The starting design was an antibody Fv set against a pyruvate/ketoisovalerate oxidoreductase catalytic domain-containing protein from unclassified Candidatus Aminicenantes. All structures were predicted, and every binding outcome rests on computed assessments of their interfaces rather than on measurement.

Target sequence: MKETLEIRWHGRAGQGVVTAAVTLADVLSSEKGKHVQAFPEFGAEKRGAPILAFNRISQKPIRSHSQVYYPDIVVVTDPSLLGLVDISEGAKDDAIFLMNTTFDVPLVRERLNLGKRKIYALDAYSIARHELGRAIPNVPMVAALVKILSLMDLDKFRENIKVSLAKKLRPEVVEMNLRTIDRAFNEVKEG

Starting design: VH: QVQLQQSGPELVRPGASVKISCKASGYDSDGSVYNWVKQRPGQGLEWIGWIESYQDVTKYNEKFKGKATLTVDKSSSTAFMQLSSLTSEDSAVYFCATLEGPRLGYWGQGTTVTVSS VL: DIVMTQAAFSNPVTLGTSASISCRSSKSAYSSRYGSDLYWYLQRPGQSPQLLIYRLSNRASGVPDRFSGSGSGTDFALRISRVEAEDVGVYYCGQNGELGYTFGTGTKLELK

Backbone model:
């Protein structure tokens, strides 16, 4: 078992990529004994540009503040990046990939040379458009990640998200996000 | 305060095109899904389609494919609908609606399009 | 496509009494992916539609508790207790699904 899980998020500026990493950290930090970091790649400035964000998750205090060069988990929040950037750079041989895509996973595996690594896929944009009325993939991608890594039970994740979101959002919008989480849990699939 | 402000009434000739606008304000409209709805005089509501303002993905009611074209200008938070090859059947009030909270919770004031025969 | 059918008129009602408006879908409005994504709208004369009920039975913000939605399968209803003069207008049911939104034909609520 790895002492510290390291996650690299690939997304586009303005799509809530950093917010996704921060949301994951906020939700997990309510758990006793967990230490979670969330931080952006430095220097990402233009809306729409490819950007990175990172998490570290540990049962011990985290002293490192460097970027994540050798991720255990790679999350791709925008499918246009799958052919645009090298999402596998530095990824460990046993790294897990989680992708917001409707592309055929065997084809993606072959074209990106991902080998035998596990790949999970979710149509996070379709879920967000339907449940939130906004094509922002951050909540469904966080939910899918929690599911595939078994970080938290669905009921507990719903409660932690509810508390976090209720600070800023009306009850109706919070409920829409809870439905988004439920769908992401049920719809994420290993390809 | 969430607001959807639509462009003013249009009087147009058969066969022409018209483009109506819907400007969103009072909330962060990035990635918002803008719906368009038709209502003929004395008749019910008919969904035309939606466009989302992040990837410009559209979905159309099949009945309106080729009739309506949806676009969005992200910098002005303004959605547009163009109606082409106008006939008297296109004379109606057209609404835009977005989601902030429950689905189709915010509606524009409507834009009347009149196609003179 | 799902067709949503409503009677064109409700029975006229006396202020302070109850009204019920029915909506029927041509096939089940339930989806394992979307649930029963059923809505009710009120359009008062000369105004834009106003959302009353979302996802079958949930009241939108600012909607009085005298409005309630119910139903299952293909049969749905909006109940209005203690009807007020401002409740006059046309009521539309609506359904959101994989093919987009479908609105009912509308039911006009009239006072006696």
């Amino acid at each position: 078992m790895k002492e510290t899980l390291e996650i690299r998020w690939h997304g586009r500026a303005g799509q809530g990529v950093v917010t996704a990493a921060v949301t994951l950290a906020d939700v997990l930090s309510s758990e006793k004994g967990k230490h979670v970091q969330a931080f952006p790649e430095f220097g990402a400035e233009k809306r729409g540009a490819p950007i990175l964000a990172f998490n570290r998750i540990s049962q011990k205090p985290i002293r490192s503040h460097s970027q994540v060069y050798y991720p255990d988990i790679v999350v791709v929040t925008d499918p246009s990046l799958l052919g645009l950037v090298d999402i596998s750079e530095g990824a460990k041989d046993d790294a897990i990939f989680l992708m917001n895509t409707t592309f055929d996973v065997p084809l993606v595996r072959e074209r990106l040379n991902l080998g035998k690594r596990k790949i999970y896929a979710l149509d996070a944009y379709s879920i967000a458009r339907h449940e939130l009325g906004r094509a922002i993939p951050n909540v469904p991608m966080v939910a899918a990640l929690v599911k595939i890594l078994s970080l938290m039970d669905l009921d507990k994740f719903r409660e932690n998200i509810k508390v976090s979101l209720a600070k800023k959002l009306r009850p109706e919008v919070v409920e829409m996000n809870l439905r988004t989480i439920d769908r992401a849990f049920n719809e994420v699939k290993e390809g | 305060q969430v607001q959807l402000q639509q462009s003013g009434p249009e009087l147009v000739r058969p066969g022409a095109s018209v483009k109506i606008s819907c400007k969103a304000s009072g909330y962060d409209s990035d990635g918002s899904v803008y719906n368009w709805v038709k209502q003929r005089p004395g008749q019910g509501l008919e969904w035309i389609g939606w466009i989302e303002s992040y990837q410009d993905v559209t979905k159309y009611n099949e009945k309106f494919k080729g009739k309506a074209t949806l676009t969005v200008d992200k910098s002005s938070s303004t959605a547009f609908m163009q109606l082409s090859s106008l006939t008297s059947e296109d004379s109606a009030v057209y609404f835009c609606a977005t989601l902030e909270g429950p689905r189709l919770g915010y509606w524009g004031q409507g834009t009347t399009v009149t196609v003179s025969s | 496509d799902i067709v949503m059918t409503q009677a064109a008129f409700s029975n006229p009602v006396t202020l302070g009494t109850s009204a019920s408006i029915s909506c029927r879908s041509s096939k089940s409005a339930y989806s394992s992916r979307y649930g029963s994504d059923l809505y009710w709208y009120l359009q008062r004369p000369g105004q834009s539609p106003q959302l009353l009920i979302y996802r079958l039975s949930n009241r939108a913000s600012g909607v009085p508790d005298r409005f309630s939605g119910s139903g299952s399968g293909t049969d749905f209803a909006l109940r209005i207790s203690r009807v007020e003069a401002e409740d006059v207008g046309v009521y539309y049911c609506g359904q959101n699904g994989e093919l987009g939104y479908t609105f009912g034909t509308g039911t006009k609520l009239e006072l006696k």

Binder residues carry H: (heavy) or L: (light) and are numbered sequentially along each chain, while target residues have no prefix. CDR-H1 lay along the target loop from G133 to A135, making backbone hydrogen bonds, and CDR-H2 packed against Y125 and R129. CDR-H3 reached R170 and E172, and the light chain met H130 and the helix bearing R179 and R183. Each variant was built on the best design so far, the incumbent.

## Variant 1

In the computational screen, L:Y54P was predicted to weaken binding greatly. This framework tyrosine had hydrogen-bonded to E175, and the variant had no reliable docked position. Proline removes the hydroxyl and constrains the backbone, so it may also have disturbed neighbouring CDR-L2.

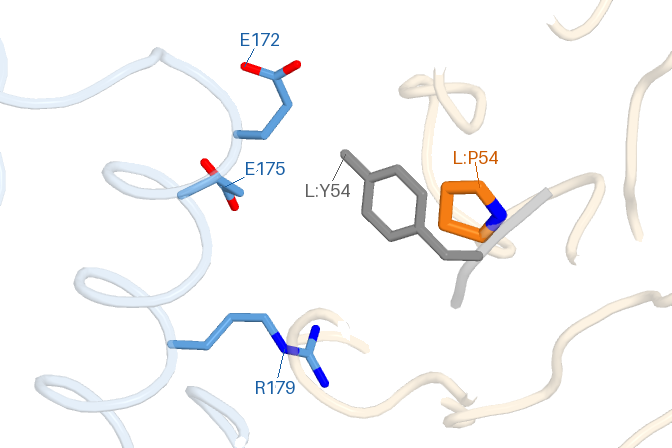
L:Y54P near E172, E175 and R179, with the old side chain gray, the new one orange and target residues blue. Only one of the repeated predictions is pictured each time, with dashes for its possible hydrogen bonds; some don't hold up in repeat predictions, and the text doesn't count them.

## Variant 2

Together, H:V33I, H:Y54E and H:L99M pushed predicted binding upward and were kept. H:I33 extended its packing from R129 and G133 to R134, though valine's backbone hydrogen bond to G133 was lost. H:E54 hydrogen-bonded to Q15 and packed on Y125, while H:M99 settled against G133.

Nearby, H:G101 gained a backbone hydrogen bond to G133, and H:R103 a salt bridge to E172. A closer fit around the target loop probably helped, but no substitution could be credited alone.

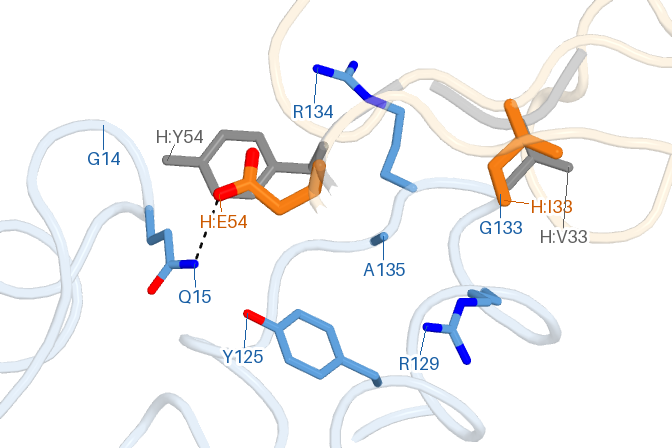
H:Y54E and H:V33I beside Q15, Y125, R129, G133 and R134.

## Variant 3

Carrying H:D30T and L:R33K, the modelled complex appeared more stable and became the incumbent. H:T30 preserved the backbone hydrogen bond to R134. L:K33 remained against the like-charged R183 and lacked arginine's salt bridge to E187. These contacts did not explain the gain.

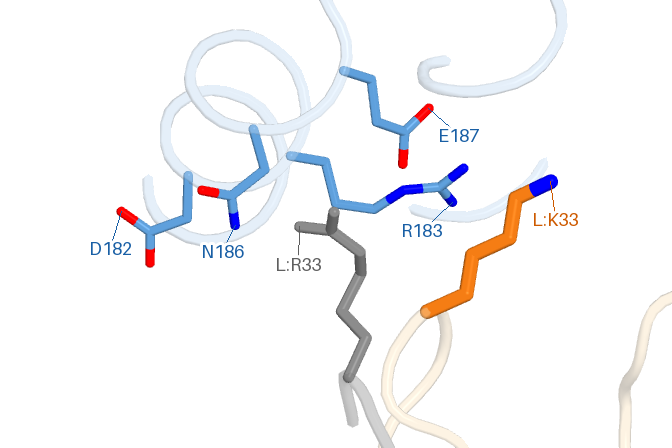
L:R33K near R183 and E187.

## Variant 4

H:E54S with L:Y34H was predicted to weaken binding sharply. The glutamate had hydrogen-bonded to Q15, while the tyrosine had packed on H130 and made a backbone hydrogen bond with R179. Both replacements were smaller, but without a dependable model of the complex the loss could not be traced to either.

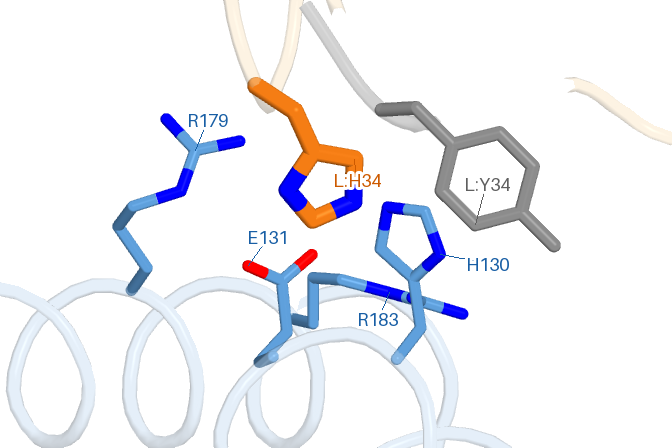
L:Y34H, laid onto the earlier design's pose, near H130, R179 and R183.

## Variant 5

The pair H:S32L and H:G105R raised predicted binding and was carried forward. Serine had made no steady contact, whereas H:L32 packed on R134, plausibly using the hydrocarbon stretch of the arginine side chain. Position H:105 had no stable contact before or after.

H:T30 also gained packing on I136, and H:E52 a salt bridge to R129. H:E54 traded its bond to Q15 for packing on A135, and H:R103 left both E172 and the like-charged R170.

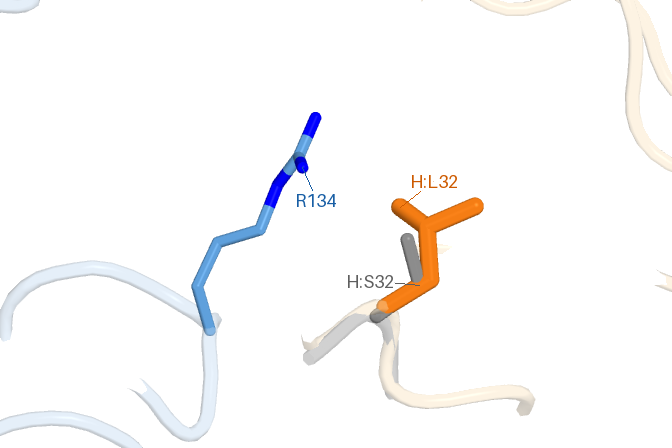
H:S32L beside R134.

## Variant 6

With H:Q55L and L:S61E, the modelled complex appeared less stable than the incumbent. Leucine still packed on Y125 but could not reproduce glutamine's hydrogen bonds to D78 and Y125. L:E61 gained a salt bridge to R170 while approaching the like-charged E172. Either the lost bonds or the repulsion could have been responsible.

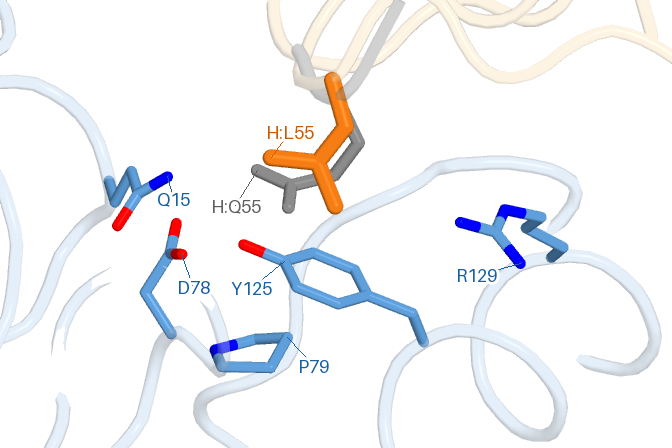
H:Q55L near D78, Y125 and R129.

## Variant 7

On its own, H:Q55F was predicted to weaken binding greatly. Phenylalanine likewise kept the Y125 packing and lost the hydrogen bonds. In addition, H:L32 came away from R134 and H:E54 from A135. Both replacements at H:55 suggested a need for polar bonding, and the bulky ring may also have displaced its neighbours.

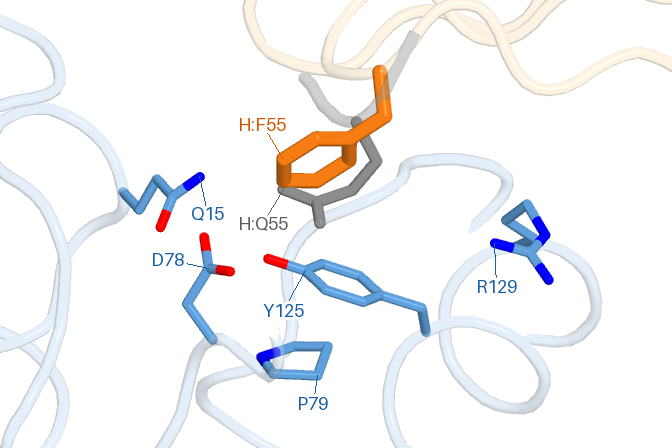
H:Q55F near D78, Y125 and R129.

## Variant 8

Combining H:I33D, H:G101K and L:Y34F drove predicted binding far downward, and no convincing complex emerged. The substitutions put a charge where isoleucine had packed on the target, added a long side chain where glycine had bonded to the backbone of L132 and G133, and removed the tyrosine hydroxyl. The first two were chemically more drastic, but none was isolated.

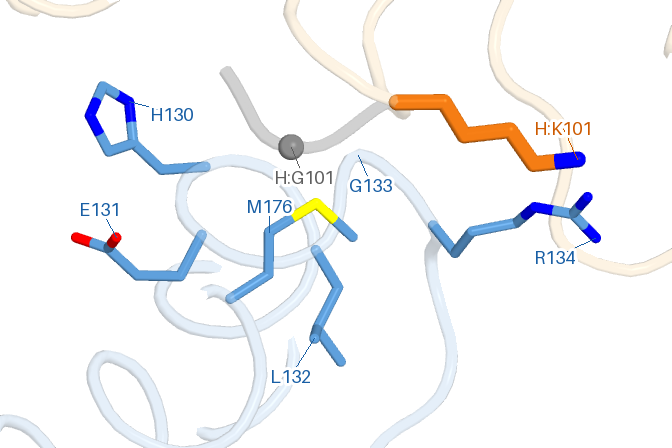
H:G101K, laid onto the earlier design's pose, near L132 and G133.

## Variant 9

Carrying H:G31M, L:K33D and L:Y34L, the modelled complex appeared far less stable. H:M31 packed on Q15 and I136 but lost glycine's backbone hydrogen bond to A135, and the H:E52 salt bridge to R129 also disappeared. Both light-chain positions lost their hold on the target. Although aspartate might have been expected to attract R183, no such pairing formed.

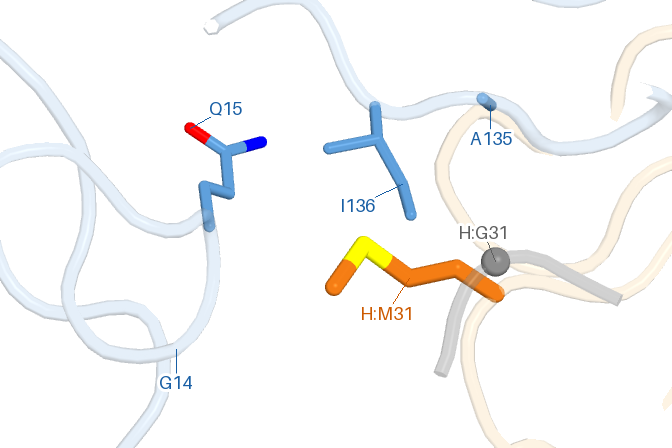
H:G31M beside Q15, A135 and I136.

## Variant 10

The screen predicted much weaker binding for H:E100Y with L:K33E. Tyrosine packed on E172, V173 and M176 but gave up the salt bridge to R170. L:E33 exchanged proximity to one like charge, R183, for another, E187, and L:Y34 slipped off H130. Added packing apparently could not offset these changes.

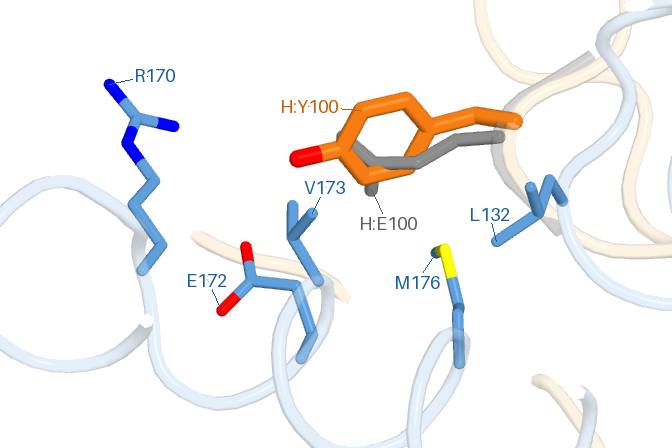
H:E100Y among R170, E172, V173 and M176.

## Variant 11

H:D28P and L:Y34R pushed predicted binding downward. Proline replaced a backbone hydrogen bond to R134 with packing. Arginine only grazed H130, where tyrosine had packed on both H130 and R183, and the arginine-rich helix may have repelled it. H:P102 and L:D37 also lost their contacts with H130.

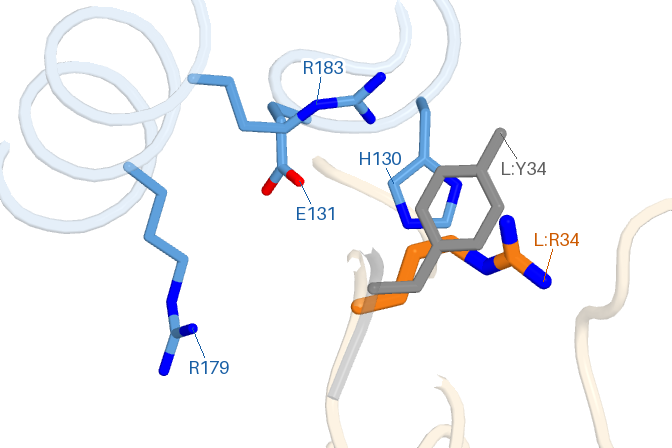
L:Y34R near H130, R179 and R183.

## Variant 12

With H:S29L alone, the modelled complex appeared more stable and replaced the incumbent. Leucine, like serine, only brushed R134, although H:E52 gained packing on R129. The benefit may have been indirect, through the shape of CDR-H1.

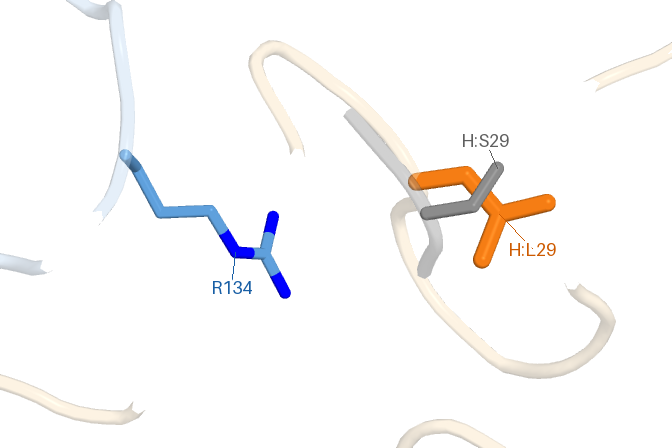
H:S29L near R134.

## Variant 13

H:V57E with H:L104I was predicted to leave binding about unchanged, so neither was kept. Glutamate packed on R129, which valine had scarcely reached, but formed no salt bridge. Position H:104 made no steady contact with either side chain.

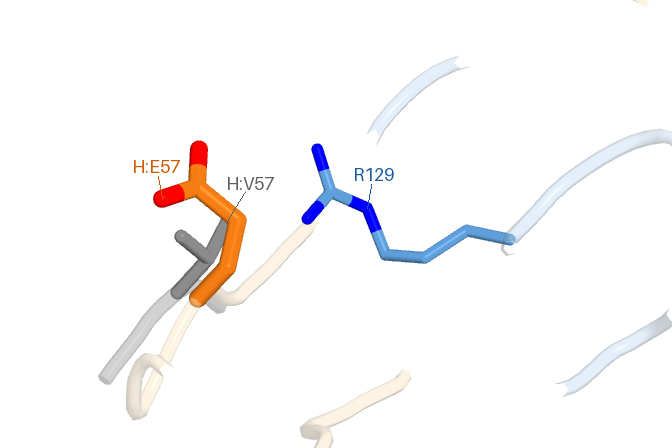
H:V57E beside R129.

## Variant 14

Together, H:G31Y and H:G101Y sent predicted binding steeply downward, leaving no trustworthy pose. Both glycines had bonded backbone to backbone with the target, H:G31 with A135 and H:G101 with L132 and G133. Such close approaches probably left little room for aromatic rings.

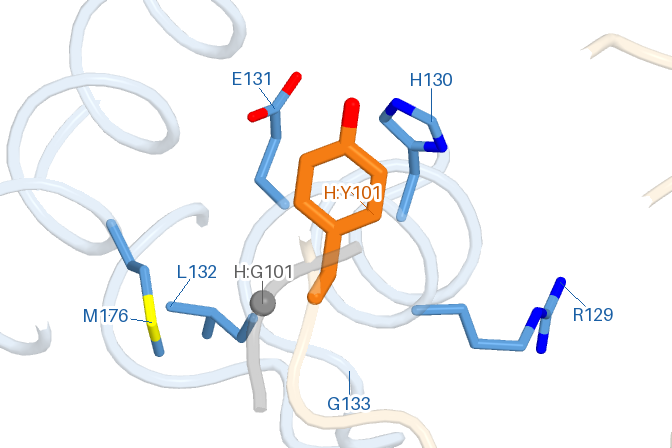
H:G101Y, laid onto the earlier design's pose, near H130, L132 and G133.

## Variant 15

Carrying H:G31D and H:Y106M, the modelled complex appeared less stable. H:D31 kept the backbone bond to A135 and added a salt bridge to R134, and H:R103 and L:R55 gained salt bridges to E175. However, H:T30 left I136, and H:M106 lost tyrosine's faint contact with R170. The contacts did not clearly explain the decline, but extra salt bridges evidently guaranteed nothing.

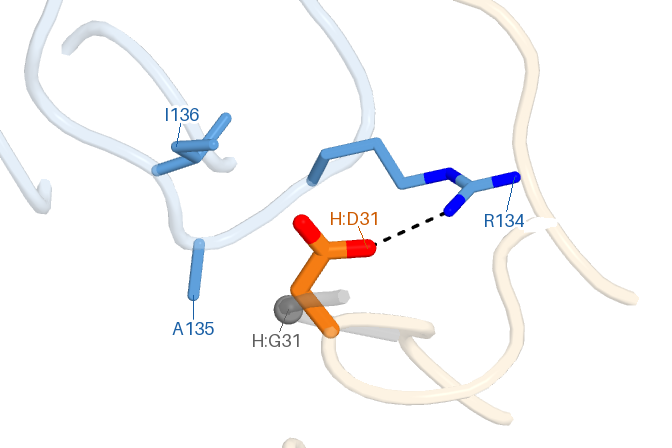
H:G31D beside R134, A135 and I136.

## Variant 16

In the screen, L:Y34E with L:S61H left predicted binding about the same, and the incumbent stayed. Glutamate made only slight contact with H130, and histidine lost serine's hydrogen bonds to R170 and E172. L:K33 no longer lay near R183, which may have compensated. Tyrosine at L:34 was therefore not indispensable.

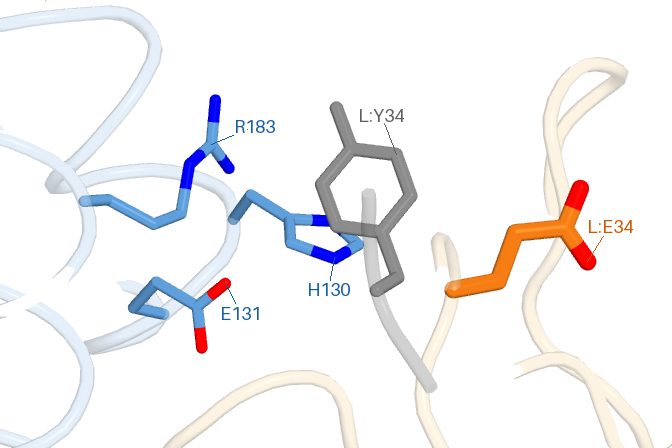
L:Y34E near H130 and R183.

## Variant 17

L:S36T and L:G97E moved predicted binding upward and were kept. Neither position steadily touched the target before or after. Instead, L:N96 gained a hydrogen bond to H130 and L:L99 packed on R129 and H130, while H:E52 lost its packing on R129. The substitutions may have repositioned CDR-L3.

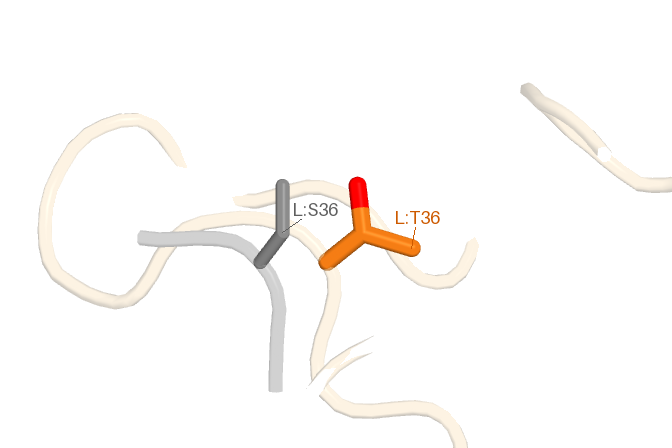
L:S36T, with no target residue close enough to be drawn.

## The final design

Variant 17 was the best overall, with a confidently modelled interface and far stronger predicted binding than the start. It carried H:S29L, H:D30T, H:S32L, H:V33I, H:Y54E, H:L99M, H:G105R, L:R33K, L:S36T and L:G97E.

Final design: VH: QVQLQQSGPELVRPGASVKISCKASGYDLTGLIYNWVKQRPGQGLEWIGWIESEQDVTKYNEKFKGKATLTVDKSSSTAFMQLSSLTSEDSAVYFCATMEGPRLRYWGQGTTVTVSS VL: DIVMTQAAFSNPVTLGTSASISCRSSKSAYSSKYGTDLYWYLQRPGQSPQLLIYRLSNRASGVPDRFSGSGSGTDFALRISRVEAEDVGVYYCGQNEELGYTFGTGTKLELK

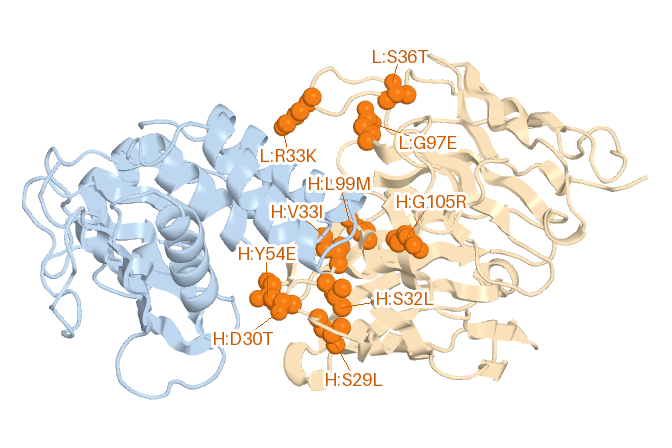
The whole final complex, with the target pale blue, the binder pale orange and side chains that differ from the start as orange spheres.

## What the target wants

The predictions favored a close fit along the target from R129 to I136. Glycines at H:31 and H:101 supplied backbone hydrogen bonds, while hydrophobic side chains at H:32, H:33 and H:99 packed around G133 and R134. R129 was held by H:W50 and acidic H:E52, and H130 by H:P102, L:Y34, L:N96 and L:L99. On either flank, the models favored polar H:Q55 for D78 and Y125, and acidic H:E100 for R170.

The predictions disfavored proline at L:54 and hydrophobic replacements at H:55. Variants that replaced either glycine, put aspartate at H:33 or placed an acid at L:33 also fared worse, although each carried other substitutions. Overall, the models favored preserving the backbone bonds and packing around them over simply adding opposite charges to this arginine-rich surface.